A binder for this site on a cupin type-2 domain-containing protein faces a mixed chemical problem. Aromatic rings lie among acidic and basic side chains, spread over strands and loops. Covering the rings also strips water from the neighboring charges, which is costly unless they find new partners.

Target sequence: MPDNLFTALPALDPQAAEQFDDLLRRPGLRIERIVSSGQASPPDFWYDQDEGEWVVVLSGSAGLRLEHEAEPRVLRPGDHLDIPPNCRHRVEWTEAGVTTVWLAVFYDA

Starting nanobody: QLQLVESGGGLVQAGGSMRLSCAASKNIVRQGLGWHRQAPGKQRELVAKIENKDPDYADSVKGRFTISRDNTKNTVYLQMNSLKVEDTAVYYCAAWSYVYPPFYWGQGTQVTVSS

The two are predicted to dock like this:
């Protein structure tokens, strides 16, 4: 049976942390499943990381804000985005009442 | 669950140096990381933290301690220089999510500074 990104999803819980699962780890490359259910970055918080990060939304939806852009990017299933190394970003919202599944690929700068 | 395992503690003479390591069981790119300590009869206190690339230190250790992270090895370090008897404590590694903390703790490693 092939592994599947949509199996064993946690029940919706708006008070829980996002779930992060390491799927693959190789030199210079990491692949991670992220499961959100309405969580967002705290006010005025920005991620700032040396690693590049390519991300795709597989189900649900999210608003991802890049610091240099005026508006968040809305990501729906199949939408993807490259977050270059050292590009400050935050999750403005993830769709409430819905399980949002993301796939993230981290790559070296 | 994210697991944290400290190493590198032990006995050191005052004025000496020691490096603590903390290995995490999962990707730490999105985590805040830190070191806390608890001396006998005292409350646990933050010693150093690093959120993203921004380190921050308790006043008592500024200039003597350096926190760093190696995300490729899922490891955070505390380099402790110019150690004082007052630095004697159990040192705990910590990790937290920025969004909804769970706060994860290691089991601690003893650092003893002798005069």
């Amino acid at each position: 049976m092939p592994d599947n990104l949509f199996t064993a999803l946690p029940a919706l819980d708006p008070q829980a942390a996002e779930q992060f699962d390491d799927l693959l780890r190789r030199p210079g490359l990491r692949i991670e499943r992220i499961v959100s259910s309405g969580q967002a970055s705290p006010p005025d918080f920005w991620y700032d990381q040396d690693e590049g990060e390519w991300v795709v939304v597989l189900s649900g939806s999210a608003g991802l804000r890049l610091e240099h852009e005026a508006e968040p990017r809305v990501l729906r299933p199949g939408d993807h985005l490259d977050i270059p190394p050292n590009c400050r970003h935050r999750v403005e919202w993830t769709e409430a009442g819905v399980t949002t599944v993301w796939l993230a690929v981290f790559y070296d700068a | 669950q994210l697991q944290l395992v400290e190493s590198g503690g032990g006995l050191v003479q005052a004025g000496g140096s020691m490096r603590l390591s903390c290995a995490a069981s999962k990707n730490i790119v999105r985590q805040g990381l830190g070191w806390h300590r608890q001396a006998p009869g005292k409350q646990r206190e933050l010693v150093a933290k690093i959120e993203n690339k921004d380190p921050d230190y308790a006043d008592s250790v500024k200039g003597r301690f350096t926190i760093s992270r190696d995300n490729t090895k899922n490891t955070v370090y505390l380099q402790m220089n110019s150690l004082k008897v007052e630095d004697t404590a159990v040192y705990y590694c910590a990790a937290w999510s920025y969004v909804y903390p769970p706060f994860y703790w290691g089991q601690g490693t003893q650092v003893t500074v002798s005069s």

Nothing here is measured in a laboratory: structures are predicted, and each effect is judged from the computed interface. Residues are numbered sequentially along each chain, not by an antibody scheme. Each mutant is compared with the parent, meaning the best design so far.

## Mutant 1: K26R/V29K

The binder is altered by K26R/V29K in CDR1, and its predicted grip is greatly loosened. In the parent, Lys26 only grazes the target, while Val29 rests against target Gln49 and Phe106. The mutant cannot be placed reliably. Burying a charge at the valine's hydrophobic contact is a plausible cause, but the mutations are not tested separately.

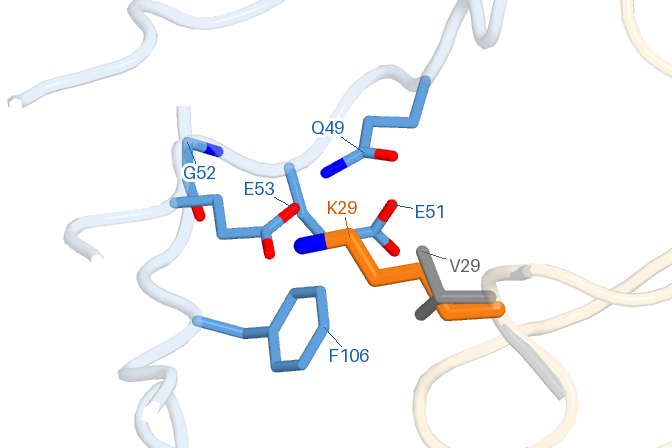
V29K overlaid on the parent's pose near target Gln49 and Phe106, with the old side chain gray, the new one orange and target residues blue. The close-ups each come from a single predicted structure, whose polar contacts are dashed; some don't hold up in repeat predictions, and the text doesn't count them.

## Mutant 2: R30S

If R30S is introduced into CDR1, the predicted verdict for binding is impairment. Binder Arg30 lies against target Phe20, Tyr47 and Phe106 and forms salt bridges with Glu32 and Glu53. With serine, no dependable pose emerges. It is probably too short to reach either the rings or the acids.

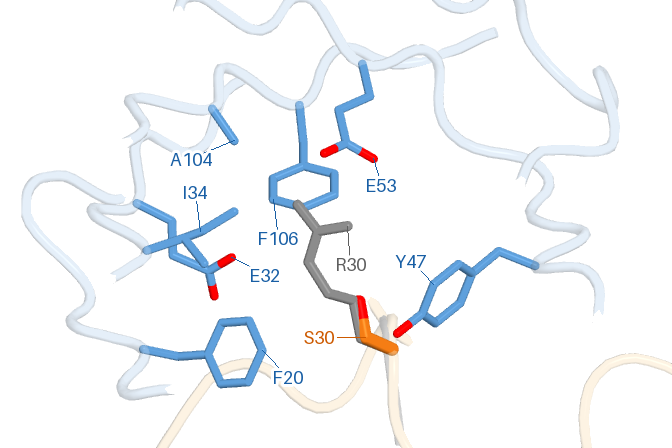
R30S overlaid on the parent's pose, with target Phe20, Glu32, Tyr47, Glu53 and Phe106.

## Mutant 3: I28L/N52D

Next to the parent, the I28L/N52D mutant is predicted to bind far worse. Ile28 in CDR1 hardly meets the target, whereas Asn52 in CDR2 packs against target Tyr47 and Asp48 and hydrogen-bonds to the backbone of Trp46 and Asp48. The mutant's placement is uncertain. Aspartate would remove a hydrogen-bond donor and put negative charge beside an acidic loop, though the leucine may also contribute.

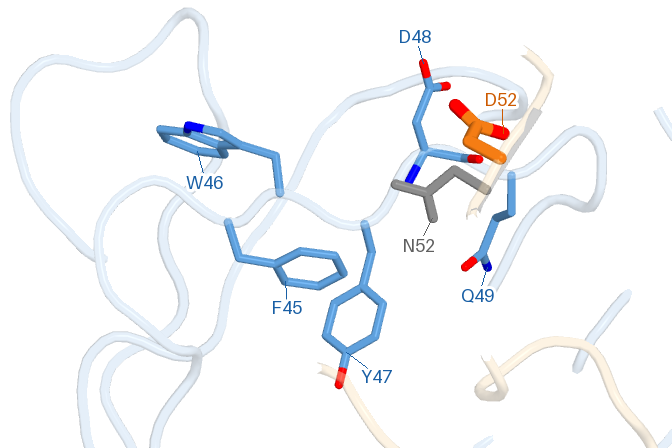
N52D overlaid on the parent's pose, beside target Trp46, Tyr47 and Asp48.

## Mutant 4: V99G

Against the target, the V99G mutant is predicted to perform far better than the parent. Val99 in CDR3 touches target Gln39 and Ala40, while glycine merely brushes Pro42. The gains appear elsewhere: binder Tyr100 now hydrogen-bonds to the backbone of target Gln15 and Ala16, and binder Lys26 meets target Asp22. Binder Arg30, however, loses its contact with target Tyr47.

Removing the branched side chain may let the loop settle in a way that serves its neighbors. V99G is carried forward.

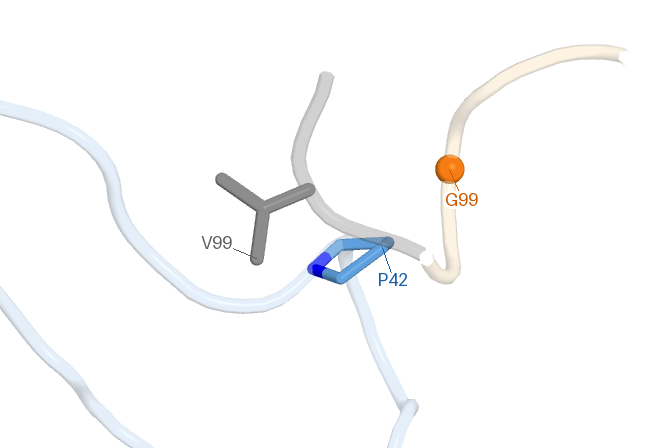
V99G near target Pro42, with the previous binder overlaid on the new pose.

## Mutant 5: R30H/N52Q

Grafting R30H/N52Q onto the parent improves its modelled grip. Binder His30 gives up arginine's salt bridges and its packing with target Ile34 and Phe106, but stays against Phe20 and hydrogen-bonds to Glu32. Binder Gln52 retains the contact with target Tyr47 and the bond to the Asp48 backbone, loses the bond to Trp46, and reaches Phe45. Nearby contacts shift too, with binder Val29 meeting target Tyr47 as binder Tyr98 leaves it for Pro42.

Both new side chains combine packing with hydrogen bonding, which may suit this mixed surface, but neither can be credited alone. Both are kept.

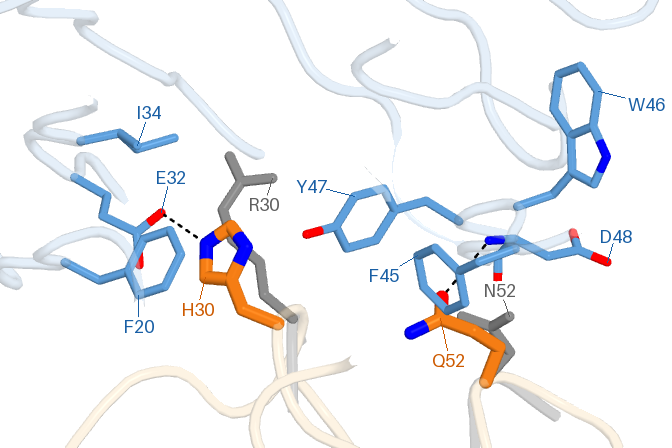
R30H/N52Q among target Phe20, Glu32, Phe45, Tyr47 and Asp48.

## Mutant 6: Q31Y

The binder is altered by Q31Y, which tightens its predicted grip. Gln31 in CDR1 has no lasting contact with the target, and tyrosine only skims target Phe20. So light a touch does not explain the gain, although the ring might help to shape the loop. Q31Y joins the parent.

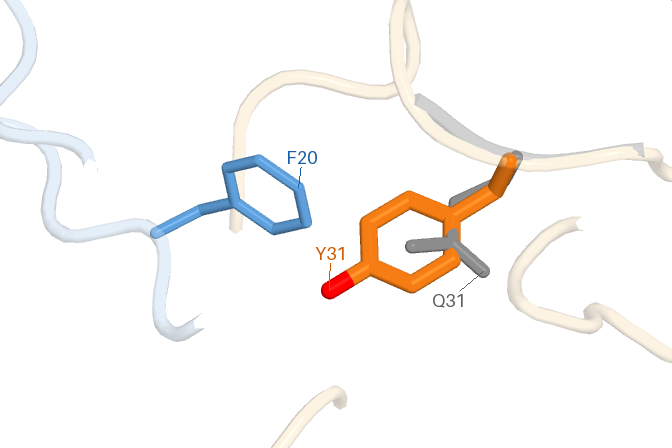
Q31Y beside target Phe20.

## Mutant 7: Q52L

If Q52L is introduced, binding is expected to be severely impaired. Leucine is close to glutamine in size and could in principle cover target Phe45 and Tyr47, but its side chain cannot hydrogen-bond to the Asp48 backbone. No convincing complex is obtained. Together with the asparagine and aspartate variants, this suggests that binder position 52 needs a neutral amide.

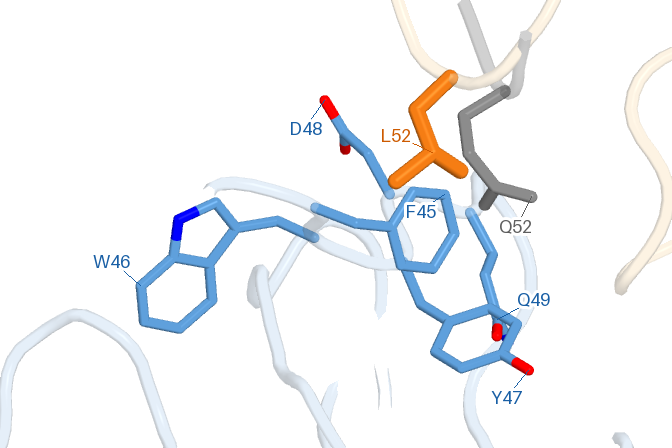
Q52L overlaid on the parent's pose, near target Phe45, Tyr47 and Asp48.

## Mutant 8: P101G

Compared with the parent, the P101G mutant is computed to bind worse. Proline and glycine at this CDR3 position both make only glancing contact with target Gln15 and Ala17. Farther away, binder Asn27 loses its backbone hydrogen bond with target Asp22. Proline may act by stiffening the loop, so the freedom that seems useful at position 99 could be a liability here.

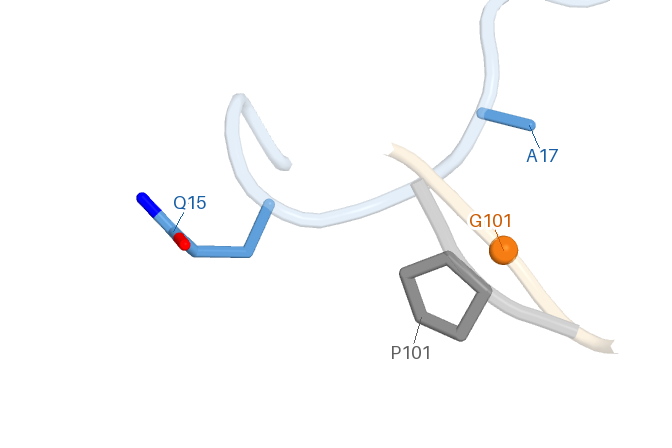
P101G near target Gln15 and Ala17.

## Mutant 9: Y98I/P101Y

The Y98I/P101Y mutant performs far worse than the parent in the prediction. Binder Ile98 still packs against target Pro42 and Phe45, as tyrosine does, while Tyr101 finds no steady partner. Between them, binder Tyr100 loses the hydrogen bond it makes in the parent to the backbone of target Ala40. A distorted CDR3 is a reasonable inference, and either mutation could be responsible.

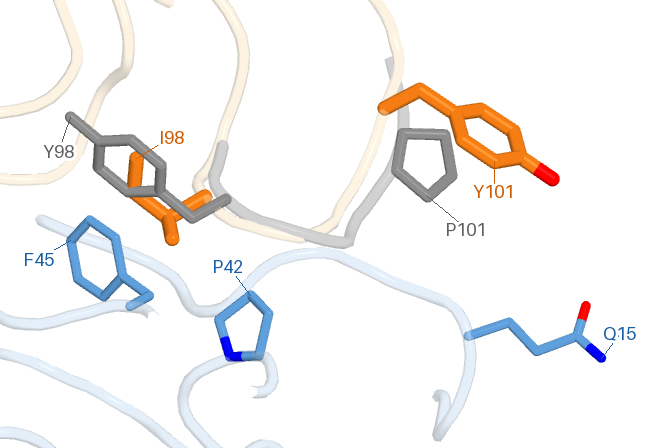
Y98I/P101Y with target Gln15, Pro42 and Phe45.

## Mutant 10: K53Q

Grafting K53Q onto the parent sharply loosens its computed grip. Lys53 in CDR2 forms salt bridges with target Asp48 and Asp50, hydrogen-bonds to Asn86 and lies along Asp48 and Gln49. Glutamine offers only packing with Asp48 and a bond to its backbone, and binder Val29 parts from target Tyr47. A neutral polar group apparently cannot replace the positive charge.

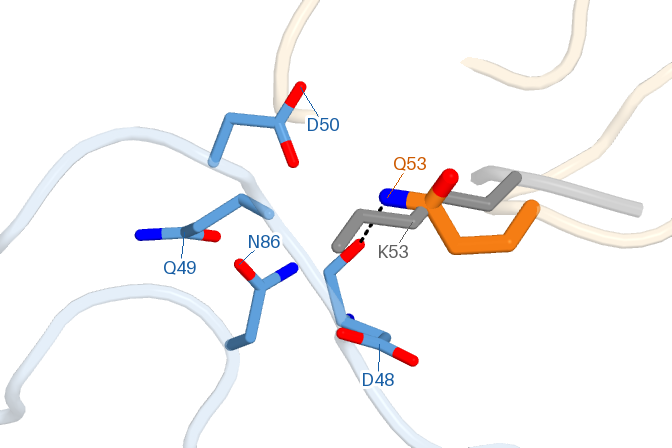
K53Q facing target Asp48, Gln49, Asp50 and Asn86.

## Mutant 11: K53N

The binder is altered by K53N, and its modelled hold becomes much weaker. In place of lysine's network, the short asparagine makes just a hydrogen bond to the backbone of target Asp48. Binder Val29 again loses target Tyr47. Amides of different lengths both fare badly, which points to the missing charge.

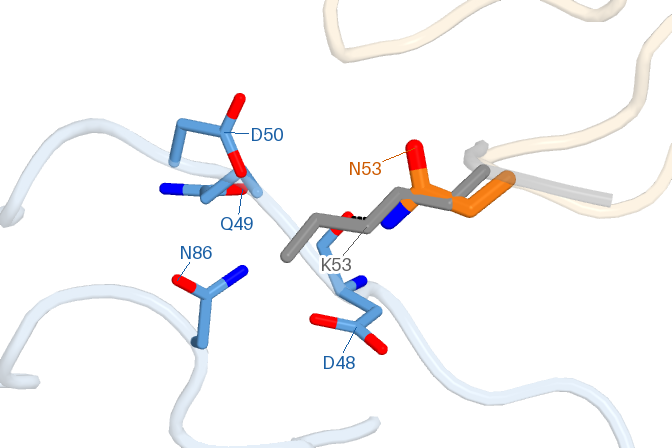
K53N facing target Asp48, Gln49, Asp50 and Asn86.

## Mutant 12: N27P

If N27P is introduced into CDR1, the forecast is weaker binding. Binder Asn27 hydrogen-bonds to target Arg30 and Glu32 and, through its backbone, to Asp22. Proline rests against target Asp22 and Arg30 but makes none of these bonds, as might be expected of a residue with no donor. Other hydrogen bonds go too, including that from binder Lys26 to the backbone of target Phe20.

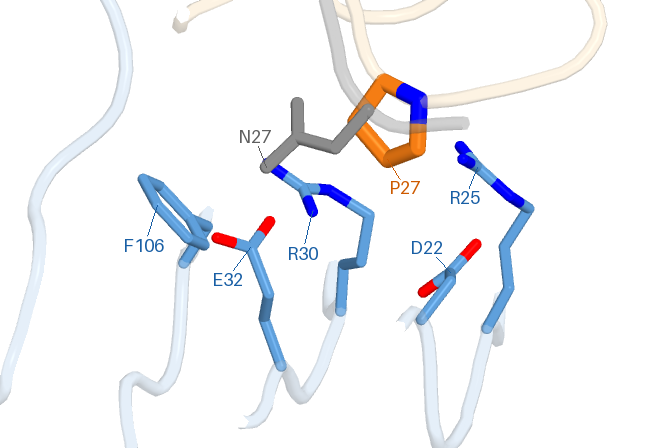
N27P among target Asp22, Arg30 and Glu32.

## Mutant 13: N27R

Next to the parent, the N27R mutant is predicted to bind far worse. The new arginine gains a salt bridge with target Glu51 and touches Phe106, but it gives up asparagine's hydrogen bonds and sits against the like charge of target Arg30. Binder Lys26, Val29 and Thr72 also lose contacts. Repulsion and bulk probably outweigh the new ion pair.

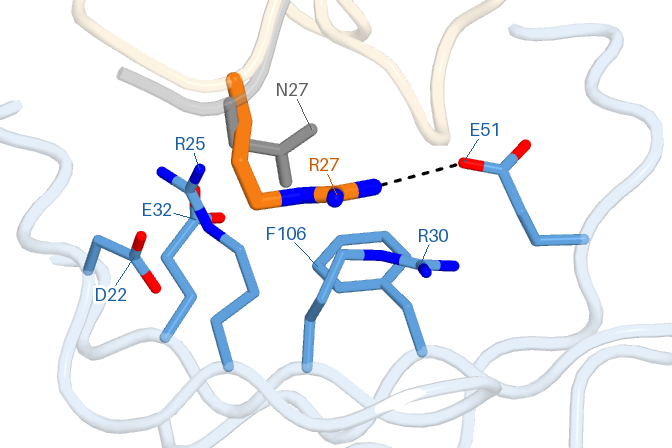
N27R among target Arg30, Glu32, Glu51 and Phe106.

## Mutant 14: Y100N

Against the target, the Y100N mutant is expected to perform worse than the parent. Binder Tyr100 spreads across target Gln15, Ala16, Ala17 and Gln39 and bonds to the Ala40 backbone. Asparagine manages only a hydrogen bond to the Gln15 backbone, and binder Asn27 and Val29 lose contacts as well. The large ring seems to bridge these target loops in a way that a small amide cannot.

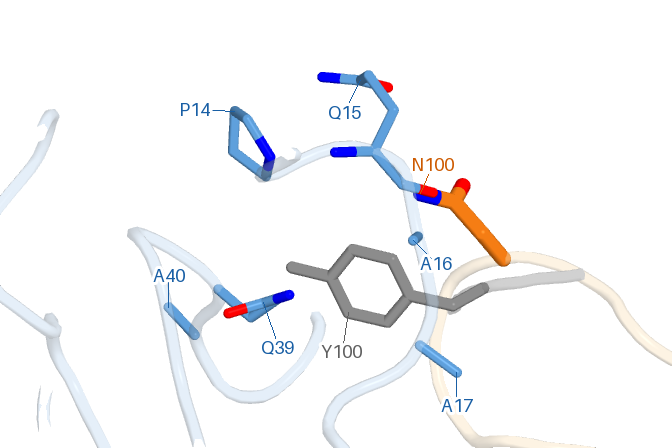
Y100N with target Gln15, Ala16, Ala17, Gln39 and Ala40.

## Mutant 15: K53Y/S97F

Grafting K53Y/S97F onto the parent greatly weakens its predicted grip. Tyrosine removes the charge that pairs with target Asp48 and Asp50, while phenylalanine adds bulk where binder Ser97 scarcely reaches target Ala17. The mutant has no trustworthy pose. The single mutations at position 53 suggest that losing lysine could suffice, leaving the effect of S97F unknown.

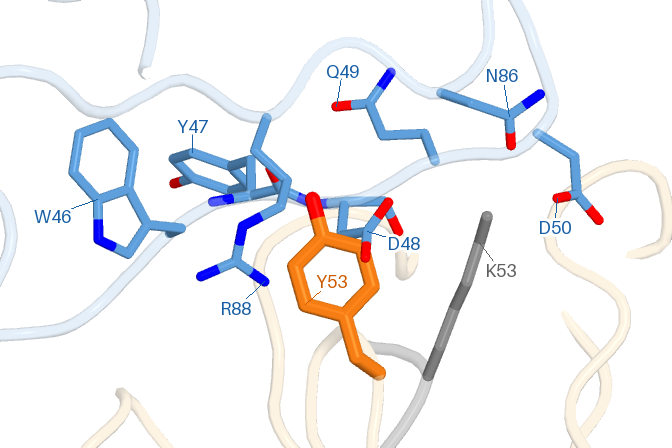
K53Y overlaid on the parent's pose, near target Asp48, Asp50 and Asn86.

## Mutant 16: K53L/Y100R

The binder is altered by K53L/Y100R, and its computed grip is much looser. Leucine cannot form lysine's salt bridges, and arginine brings a flexible, charged chain to the uncharged target patch that tyrosine covers. The binding geometry is unresolved, so both explanations remain inferences and their shares cannot be separated.

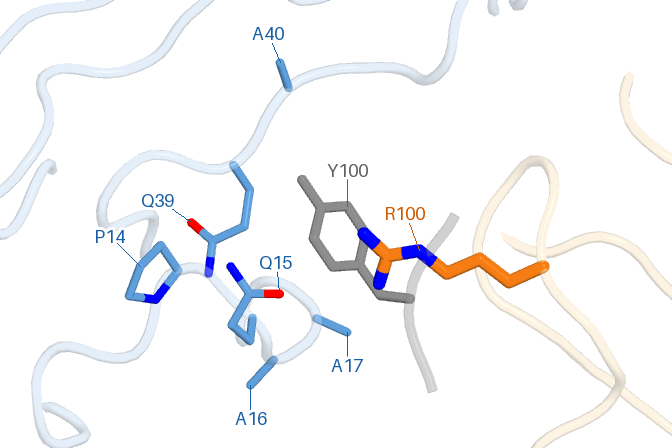
Y100R overlaid on the parent's pose, near target Gln15, Ala17, Gln39 and Ala40.

## The resulting design

The best design carries R30H/Q31Y/N52Q/V99G and is predicted to bind far better than the starting nanobody, with a confidently modelled interface.

Final sequence: QLQLVESGGGLVQAGGSMRLSCAASKNIVHYGLGWHRQAPGKQRELVAKIEQKDPDYADSVKGRFTISRDNTKNTVYLQMNSLKVEDTAVYYCAAWSYGYPPFYWGQGTQVTVSS

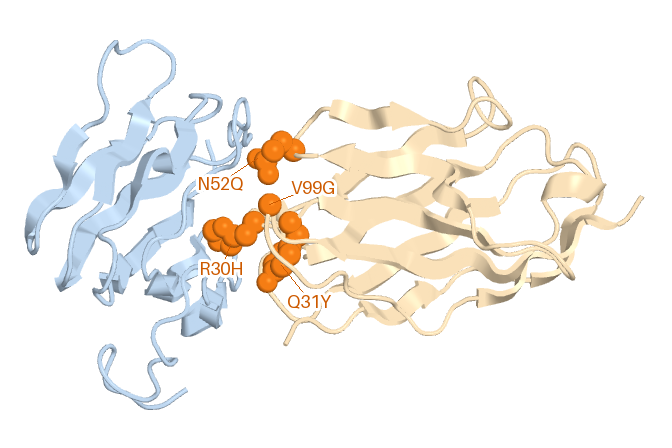
The whole final complex, with the target pale blue, the binder pale orange and side chains that differ from the start as orange spheres.

## What the target asks of a binder

In CDR2, the predictions favor lysine at position 53, facing target Asp48 and Asp50, and a neutral amide at 52 that bonds to the same loop's backbone. In CDR1, they favor asparagine at 27, a small hydrophobic residue at 29 and tyrosine at 31. Position 30 appears to need a side chain that both covers target Phe20 and bonds to Glu32. The binder's framework adds hydrogen bonds through Asn71, Thr72 and Asn74, although these positions are untested.

In CDR3, the favored arrangement has Tyr98 and Tyr100 supplying the packing, with Gly99 and Pro101 probably setting the loop's shape.

The predictions argue against removing the charge at binder position 53, placing proline or arginine at 27, making 52 hydrophobic, or putting a small side chain at 30 or 100. Lysine at 29 and aspartate at 52 also look unfavorable, though each is seen only alongside another mutation.